Reading substitutions in a nanobody against a DUF5615 protein

A proline set in a helix is the most distinctive residue of this site on the target, a DUF5615 domain-containing protein from a Flavobacteriales bacterium. Its ring offers a nonpolar surface among several alanines, and nearby lies a strand flanked by arginines. The binder was a 126-residue nanobody. Nothing was measured: every structure and every effect on binding was predicted by a model.

Target sequence: MKFLIDENLSDKLAAHLDADHPGTQHVKHLRLAAQPDAQLWELARQDGFVILTQDDDFVELSALHGAPPKVVHLAMGNHTTPEWLGIIRANAPAIASFAADPDARLLVLR

Starting nanobody: EVQLLESGGGLVQAGDSLRLSCAASGRTSSIYTMGWFRQAPGKEREFVAAINRSGGSTYYADSVKGRFTISRDNAKNTVYLQMNSLKPEDTAIYYCAAERKVLSSGNVVEVELAYWGQGTQVTVSS

Here is the predicted structure of the unmutated complex.
């Protein structure tokens, strides 16, 4: 699986996660940083991304539209890029199980 | 309530191996992911390795890939960290950690890295 990483998280995080999850992208590198969330949502659906975000807007889109795309919501305080990388790697088994579950649409990490 | 108990730490020389154990007890049915973190003096706690409940998926920090192996024995609710080719840089307190499922409601899953052991010291001399 590959992540689409929202503009509120560092593009350096995307570079590190790409090593673990080939094809991971930051919205900045897709030249979509100023685009409406609906465009990001549709790209994620079409291209098979899992959305990785701190923002409630994608959680609301998940509730409205369901999967795909699946959403991983980081429901915790602000962290540095090394801290986020450690958190995501520690949760990698849960994320992988979630990504494979045909019934799941939203994973909340808190 | 879940309790995690680490064992197997000690003082070794560079190049040696150690095997850490983490036994989980209590209400272990809610545990999904178990793993290891470490903290060297003056540094932040860092991720080392994690394993899912089935044991089919394992994850490692880059600094330990190829040297450390995480495994589990579900009959004993125990996770192991085999540490080979130890370096002075591996000197740290090693903490066992476990993730619990906070909520699973239809198509929403919520998890939290909620349980921590007290730690076991690993010291690698040159």
């Amino acid at each position: 699986m590959k992540f689409l990483i929202d503009e509120n998280l560092s593009d350096k995080l995307a570079a590190h996660l790409d090593a673990d999850h080939p094809g991971t992208q930051h919205v900045k590198h897709l030249r979509l940083a100023a685009q409406p969330d609906a465009q990001l949502w549709e790209l994620a659906r079409q291209d098979g991304f899992v959305i990785l975000t701190q923002d409630d807007d994608f959680v609301e889109l998940s509730a409205l539209h369901g999967a795909p795309p699946k959403v991983v919501h980081l429901a915790m305080g602000n962290h540095t890029t090394p801290e986020w990388l450690g958190i995501i790697r520690a949760n990698a088994p849960a994320i992988a199980s979630f990504a494979a579950d045909p019934d799941a649409r939203l994973l909340v990490l808190r | 309530e879940v309790q995690l108990l680490e064992s197997g730490g000690g003082l070794v020389q560079a190049g040696d191996s150690l095997r850490l154990s983490c036994a989980a007890s209590g209400r272990t049915s809610s545990i999904y992911t178990m793993g290891w973190f470490r903290q060297a003096p003056g540094k932040e706690r860092e991720f080392v390795a994690a394993i899912n409940r089935s044991g089919g998926s394992t994850y490692y920090a880059d600094s330990v890939k190829g040297r450390f192996t995480i495994s589990r024995d579900n009959a004993k609710n125990t996770v192991y960290l085999q540490m080979n080719s130890l370096k002075p840089e591996d000197t740290a307190i090693y903490y066992c950690a476990a993730e619990r499922k906070v909520l699973s409601s239809g198509n929403v899953v919520e998890v939290e890295l909620a349980y921590w052991g007290q730690g076991t010291q690993v010291t690698v001399s040159s």

Numbering runs sequentially along each chain rather than by an antibody scheme. At the start, binder T33 (CDR1), A50 and Y59 (CDR2) surrounded target P93. Binder framework residues F37 and F47 rested on target A90, and binder D62 formed a salt bridge with target R89. The binder's CDR3 paired with the target strand, L106 to L109, through backbone hydrogen bonds. Every substitution was in the binder, and each variant was compared with the baseline, the best design up to then.

The A50M+N107P variant was scored against the starting design, and its predicted binding was worse. Binder A50 had touched target P93, while binder N107 in CDR3 had made backbone hydrogen bonds with target R105 and L106. No reliable pose emerged. Methionine may have crowded the helix, and proline lacks the backbone NH used in strand pairing.

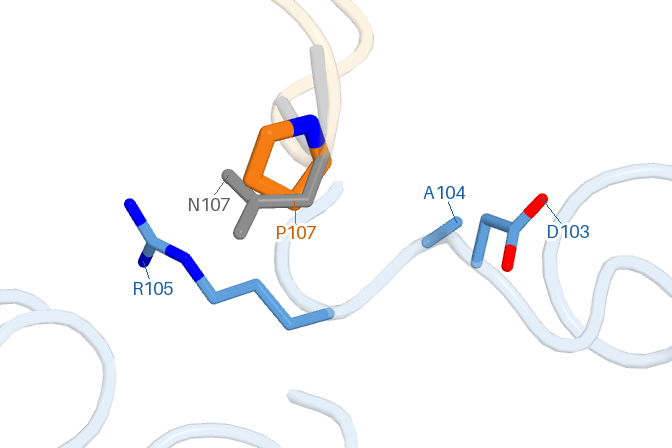
N107P beside target D103, A104 and R105, with the old side chain gray, the new one orange and the target's residues blue. Each close-up shows one of several predicted models, with close polar atoms joined by dashes; the description keeps to bonds found in a majority of the models.

With Y59N+V109W, binding was expected to decrease. Binder Y59 had covered target A92 and P93, and binder V109 had rested on target L107. The model could not place this variant with confidence. Either the loss of a broad ring or the bulk of tryptophan could have been responsible.

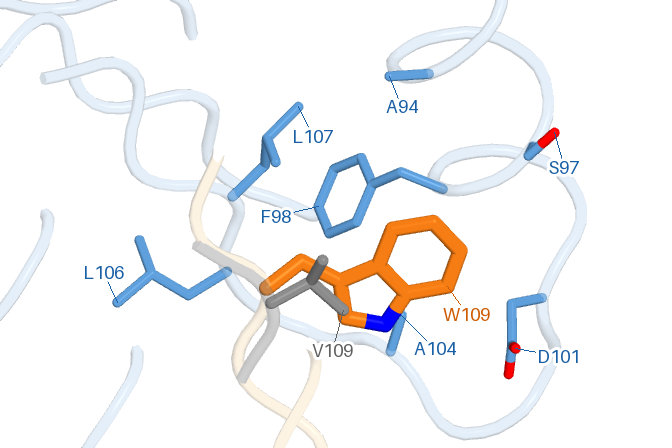
V109W near target F98, L106 and L107.

In silico, N107G+V109I raised affinity, and both substitutions entered the baseline. Binder G107 gave up the asparagine's side-chain contacts with target A104 and R105 but kept the backbone bonds, and binder G106 gained a backbone hydrogen bond to target R105. Binder I109 preserved the valine's pairing and its contact with target L107. Glycine may have let the loop settle while isoleucine added nonpolar surface, though their contributions could not be separated.

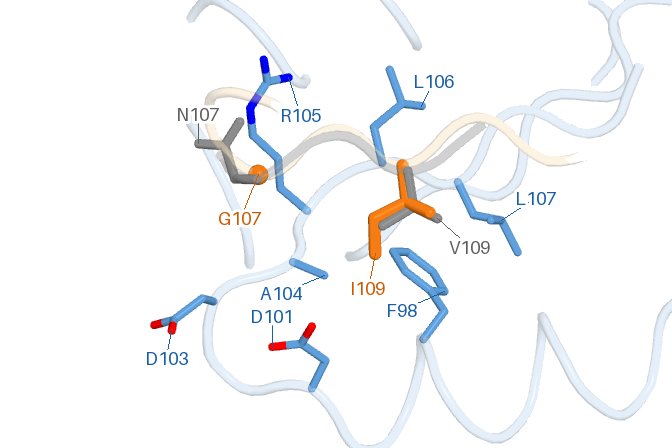
V109I and N107G alongside target R105, L106 and L107.

Y32M+L113H appeared unfavorable to predicted binding. Binder Y32 in CDR1 had lain against target A94, and binder L113 in CDR3 against target A90. No dependable pose was found. Alanines offer no side-chain hydrogen bonds, so the more polar histidine may have been a poor partner, although the lost tyrosine ring could also have mattered.

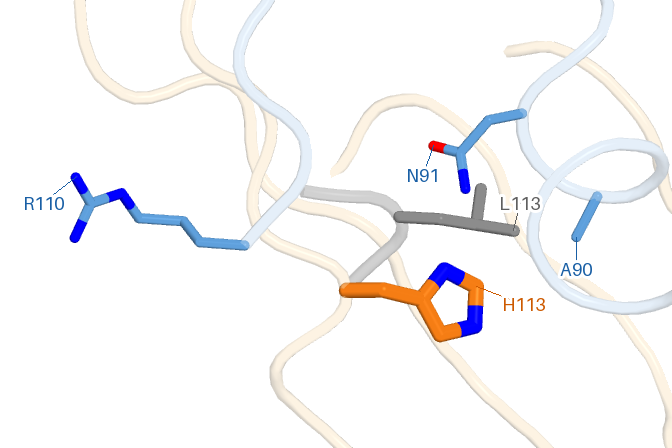
L113H near target A90, N91 and R110.

The predicted binding of E112G was judged worse than the baseline's. Position 112, in CDR3, only grazed target R110 before and after, so the contacts did not explain the result. Glycine may have loosened the loop or removed a longer-range attraction to the arginine.

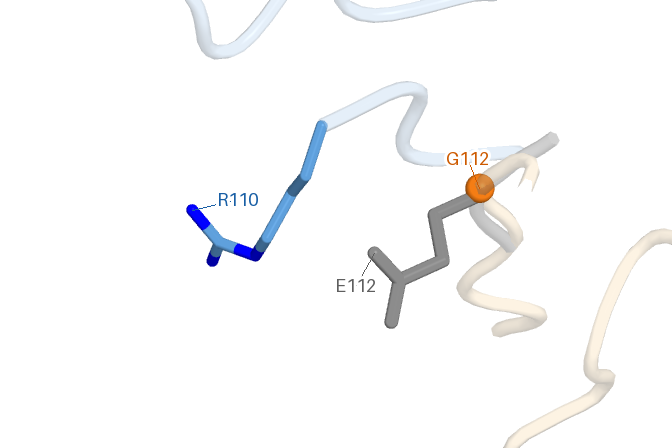
E112G beside target R110.

Once V108Y+E110L was introduced, binding was expected to fall sharply. Binder V108 had leaned on target L106, while binder E110 had touched target V108 and formed a salt bridge with target R110. The pose became uncertain. Leucine cannot replace that charge pairing, and tyrosine may have been too large for the valine's place.

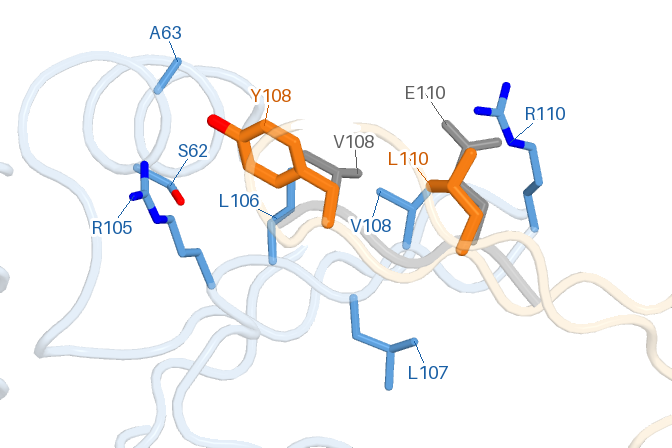
V108Y and E110L among target L106, V108 and R110.

N52S+L113I raised the computed affinity, and the pair was carried forward. In CDR2, binder N52 had only brushed target S97, whereas the smaller S52 sat against target P93. Binder I113 exchanged the leucine's packing on target A90 for glancing contacts with target A90, N91 and R110. A closer fit at the proline was possible, but neither substitution was tested alone.

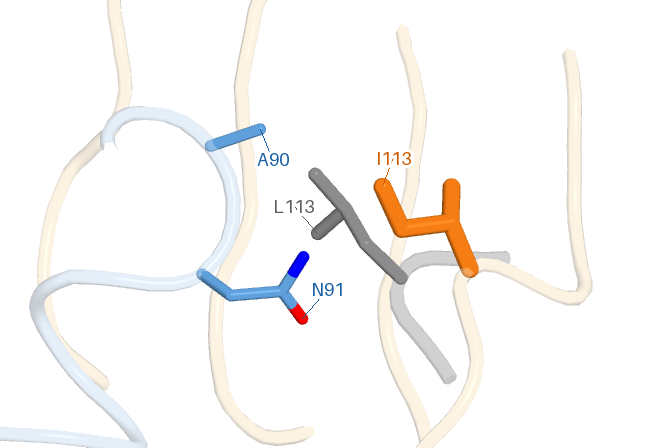
L113I beside target A90 and N91.

Y59R seemed strongly unfavorable to modelled binding. The binder's tyrosine had covered target A92 and P93, and with arginine there was no trustworthy pose. This single substitution suggested that a flexible, charged chain is a poor replacement for a flat ring on that nonpolar patch, particularly with target R89 nearby.

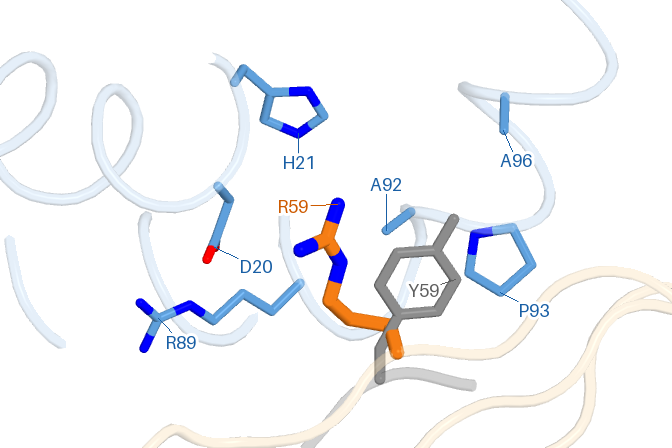
Y59R near target R89, A92 and P93.

I113K was scored against the baseline, and its predicted binding was far worse. Where isoleucine had made only light contact, binder K113 packed against target A90 and hydrogen-bonded to its backbone. Binder Y59 also reached target A96, but binder F47 lost target G86 and binder S52 lost target P93. New contacts did not guarantee improvement: the lysine may have shifted the fit, or brought positive charge too near target R110.

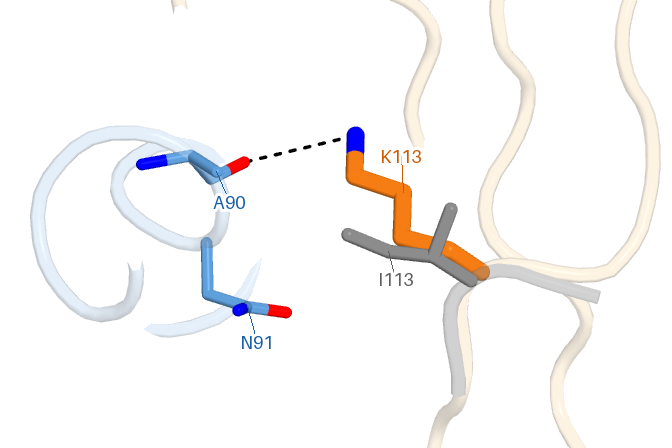
I113K beside target A90 and N91.

With Y59F, binding was expected to decrease. Phenylalanine still covered target A92 and P93, although binder S52 lost contact with the proline. Since only a hydroxyl had been removed, that group appeared to matter, but no hydrogen bond to the target accounted for it.

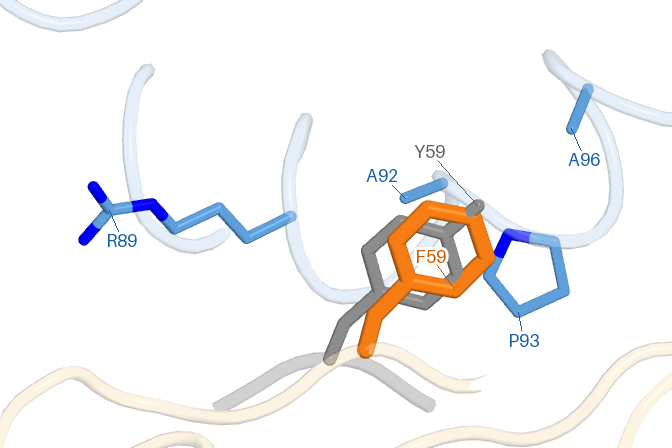
Y59F against target A92 and P93.

In silico, Y59L+G107F lowered affinity greatly. It replaced the binder's ring over target A92 and P93 and put a large side chain on the glycine that had paired with target R105 and L106. No convincing pose remained. Leucine may have covered the helix poorly, or phenylalanine may have constrained the loop.

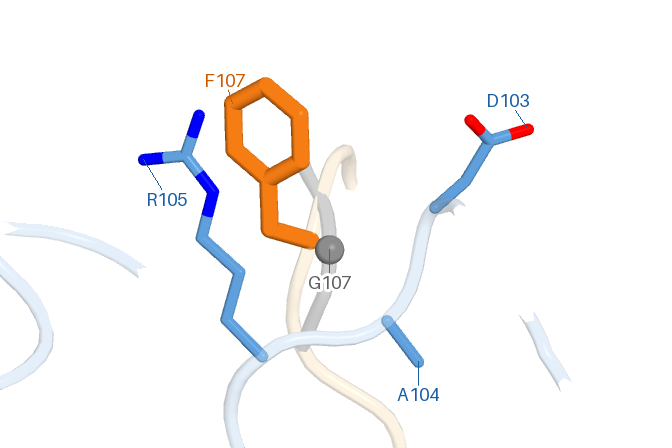
G107F near target D103, A104 and R105.

E99Y+E110H looked highly unfavorable to predicted binding. Binder E99 in CDR3 had only skirted target A90, N91 and A94, while binder E110 had held the salt bridge to target R110. The model gave no reliable placement. Histidine could not supply the negative charge, and tyrosine added bulk near the helix.

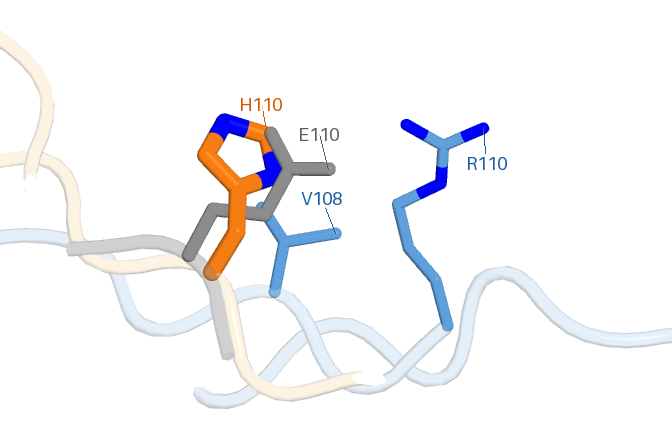
E110H near target V108 and R110.

The modelled binding of G106P+G107I was judged far worse. Binder P106 lost the glycine's hydrogen bond to target R105 and only brushed target D103 and A104. Binder I107 kept its backbone bonds and added packing on target R105, but binder V111 lost contact with target L107. Two restrictive residues in place of two glycines may have strained the strand pairing.

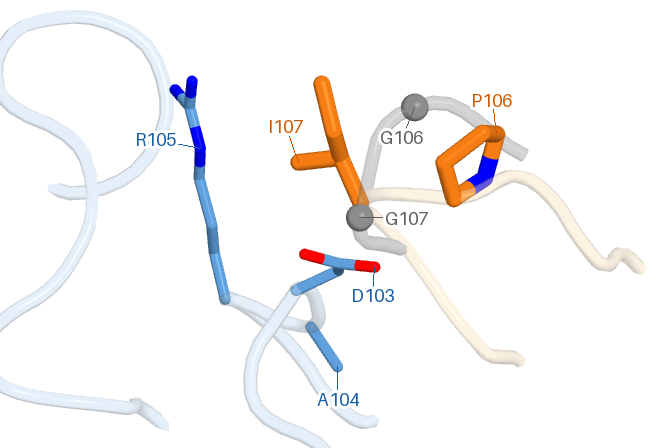
G107I and G106P beside target D103, A104 and R105.

When E99R+E110M was considered, binding was expected to drop steeply. Methionine removed the binder's charge partner for target R110, and arginine reversed the charge beside the target helix. The pose could not be established. Every replacement of binder E110 had now fared badly, which pointed to the salt bridge, although each had come with a second substitution.

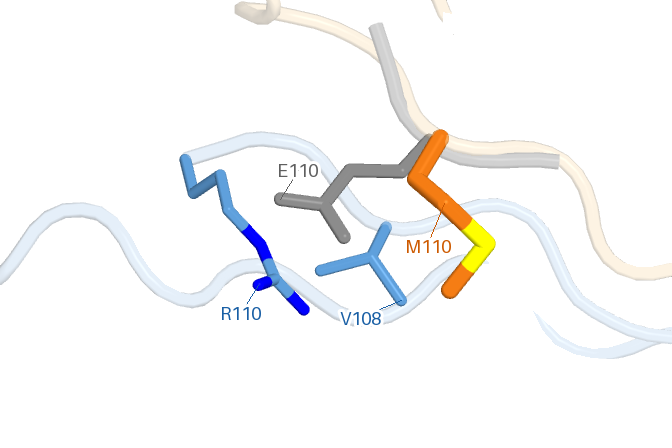
E110M near target V108 and R110.

G107L+E112D greatly lowered the computed affinity. In this baseline, binder E112 also formed a salt bridge with target R110, and binder G107 paired with target R105 and L106. No secure pose was obtained. Aspartate kept the charge but may have lacked the reach, while leucine again took away the glycine's freedom.

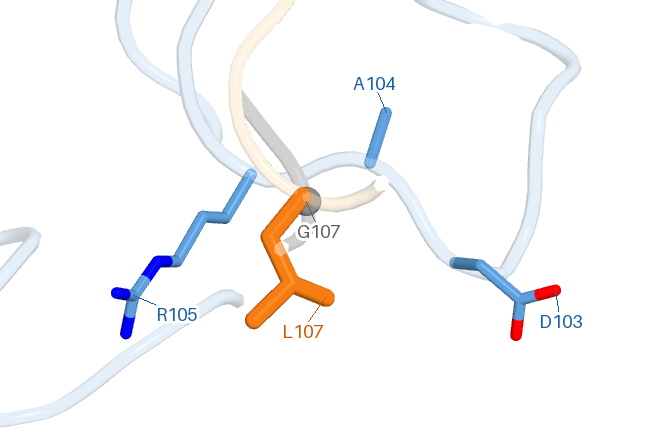
G107L near target D103, A104 and R105.

V108I+V111T seemed very unfavorable to predicted binding. Binder I108 touched target L106 as valine had. Binder T111 kept the backbone bonds to target V108 and R110 but lost the packing on target L107, and binder E110 no longer packed against target R110. Threonine resembles valine in shape, so its hydroxyl may have been unwelcome beside the leucine, though the isoleucine could have contributed.

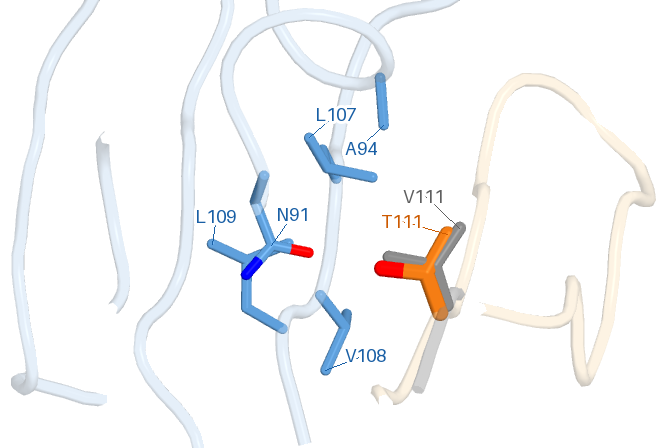
V111T beside target L107, V108 and L109.

The A50R+V108P variant was scored far worse for predicted binding. The binder adopted a different pose. Binder R50 made no consistent target contact where alanine had touched target A90 and P93, and binder P108 formed a backbone bond with target R110 instead of resting on target L106. Arginine may have been too large for the helix face, and proline probably disturbed the original strand pairing.

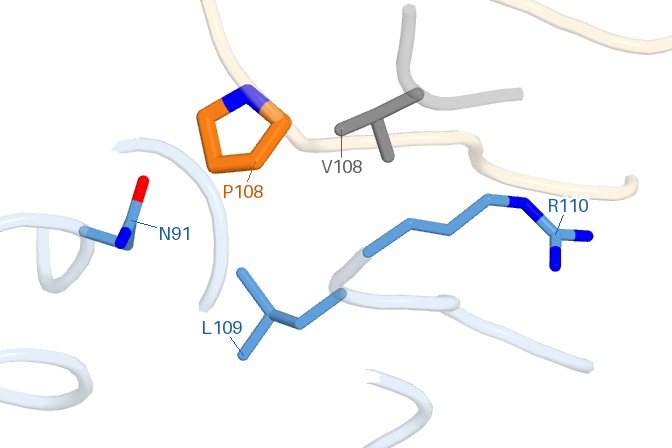
V108P near target N91, L109 and R110, with the old binder laid onto the new pose.

With S52M+G107F, binding was expected to decline. Binder M52 still touched target P93, and binder F107 kept its backbone bonds while adding contact with target R105. However, binder G106 lost its hydrogen bond to target R105, binder V111 lost target L107, and binder F47 lost target G86. As with isoleucine at 107, extra local packing came with losses elsewhere, although methionine may have shared the blame.

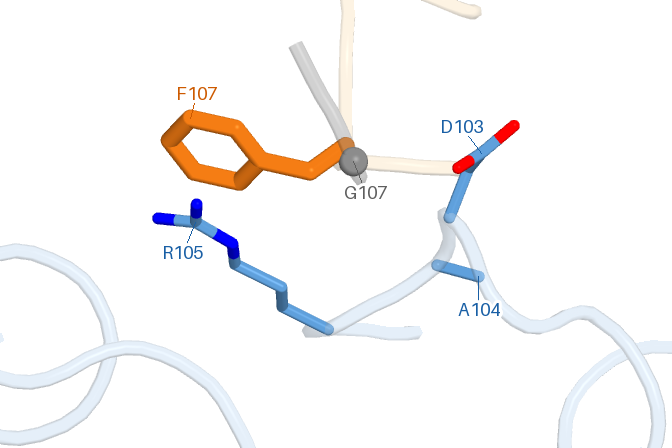
G107F beside target D103, A104 and R105.

In silico, T33D raised affinity substantially and joined the baseline. Binder D33 rested on target P93 as threonine had, while the packing of binder S52 on that proline and of binder E110 on target R110 disappeared. These contacts did not explain the gain. Added negative charge may have suited an arginine-bearing site, but D33 formed no salt bridge with the target.

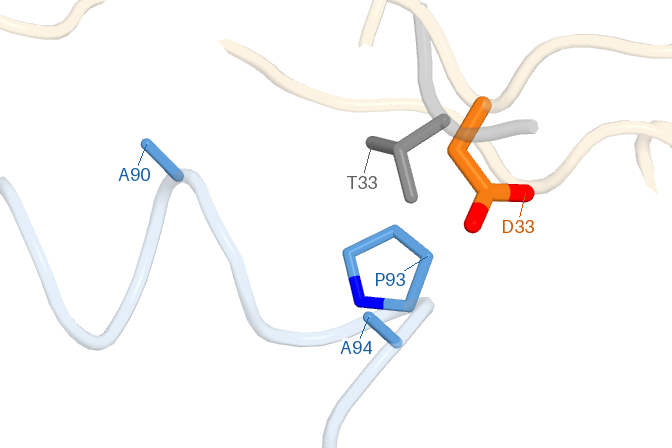
T33D beside target A90, P93 and A94.

The best design overall carried T33D+N52S+N107G+V109I+L113I. Its predicted binding was far better than that of the start, and its interface was modelled with confidence.

Final nanobody: EVQLLESGGGLVQAGDSLRLSCAASGRTSSIYDMGWFRQAPGKEREFVAAISRSGGSTYYADSVKGRFTISRDNAKNTVYLQMNSLKPEDTAIYYCAAERKVLSSGGVIEVEIAYWGQGTQVTVSS

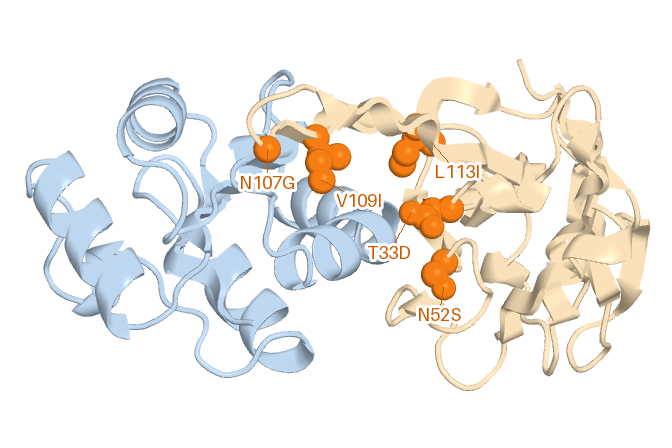
The whole final complex, with the target pale blue, the binder pale orange and the side chains that differ from the start as orange spheres.

Along the target helix, the predictions favored a close fit around A90 and P93, supplied by the binder's aspartate at 33, alanine at 50 and tyrosine at 59, the last preferred even to phenylalanine. The binder's framework F37 and F47 and the salt bridge from its D62 to target R89 persisted, but were never varied. Serine at binder 52 and isoleucine at 113 were favored as a pair, while lysine at 113 and arginine at 59 were each strongly disfavored.

Along the target strand, the predictions favored uninterrupted backbone pairing, with glycines at binder 106 and 107, compact branched nonpolar residues at 108, 109 and 111, and glutamates at 110 and 112 facing target R110. Much of this evidence came from paired substitutions, but it argued against prolines in that stretch, bulk at 107, a polar residue at 111 and loss of the acidic side chains.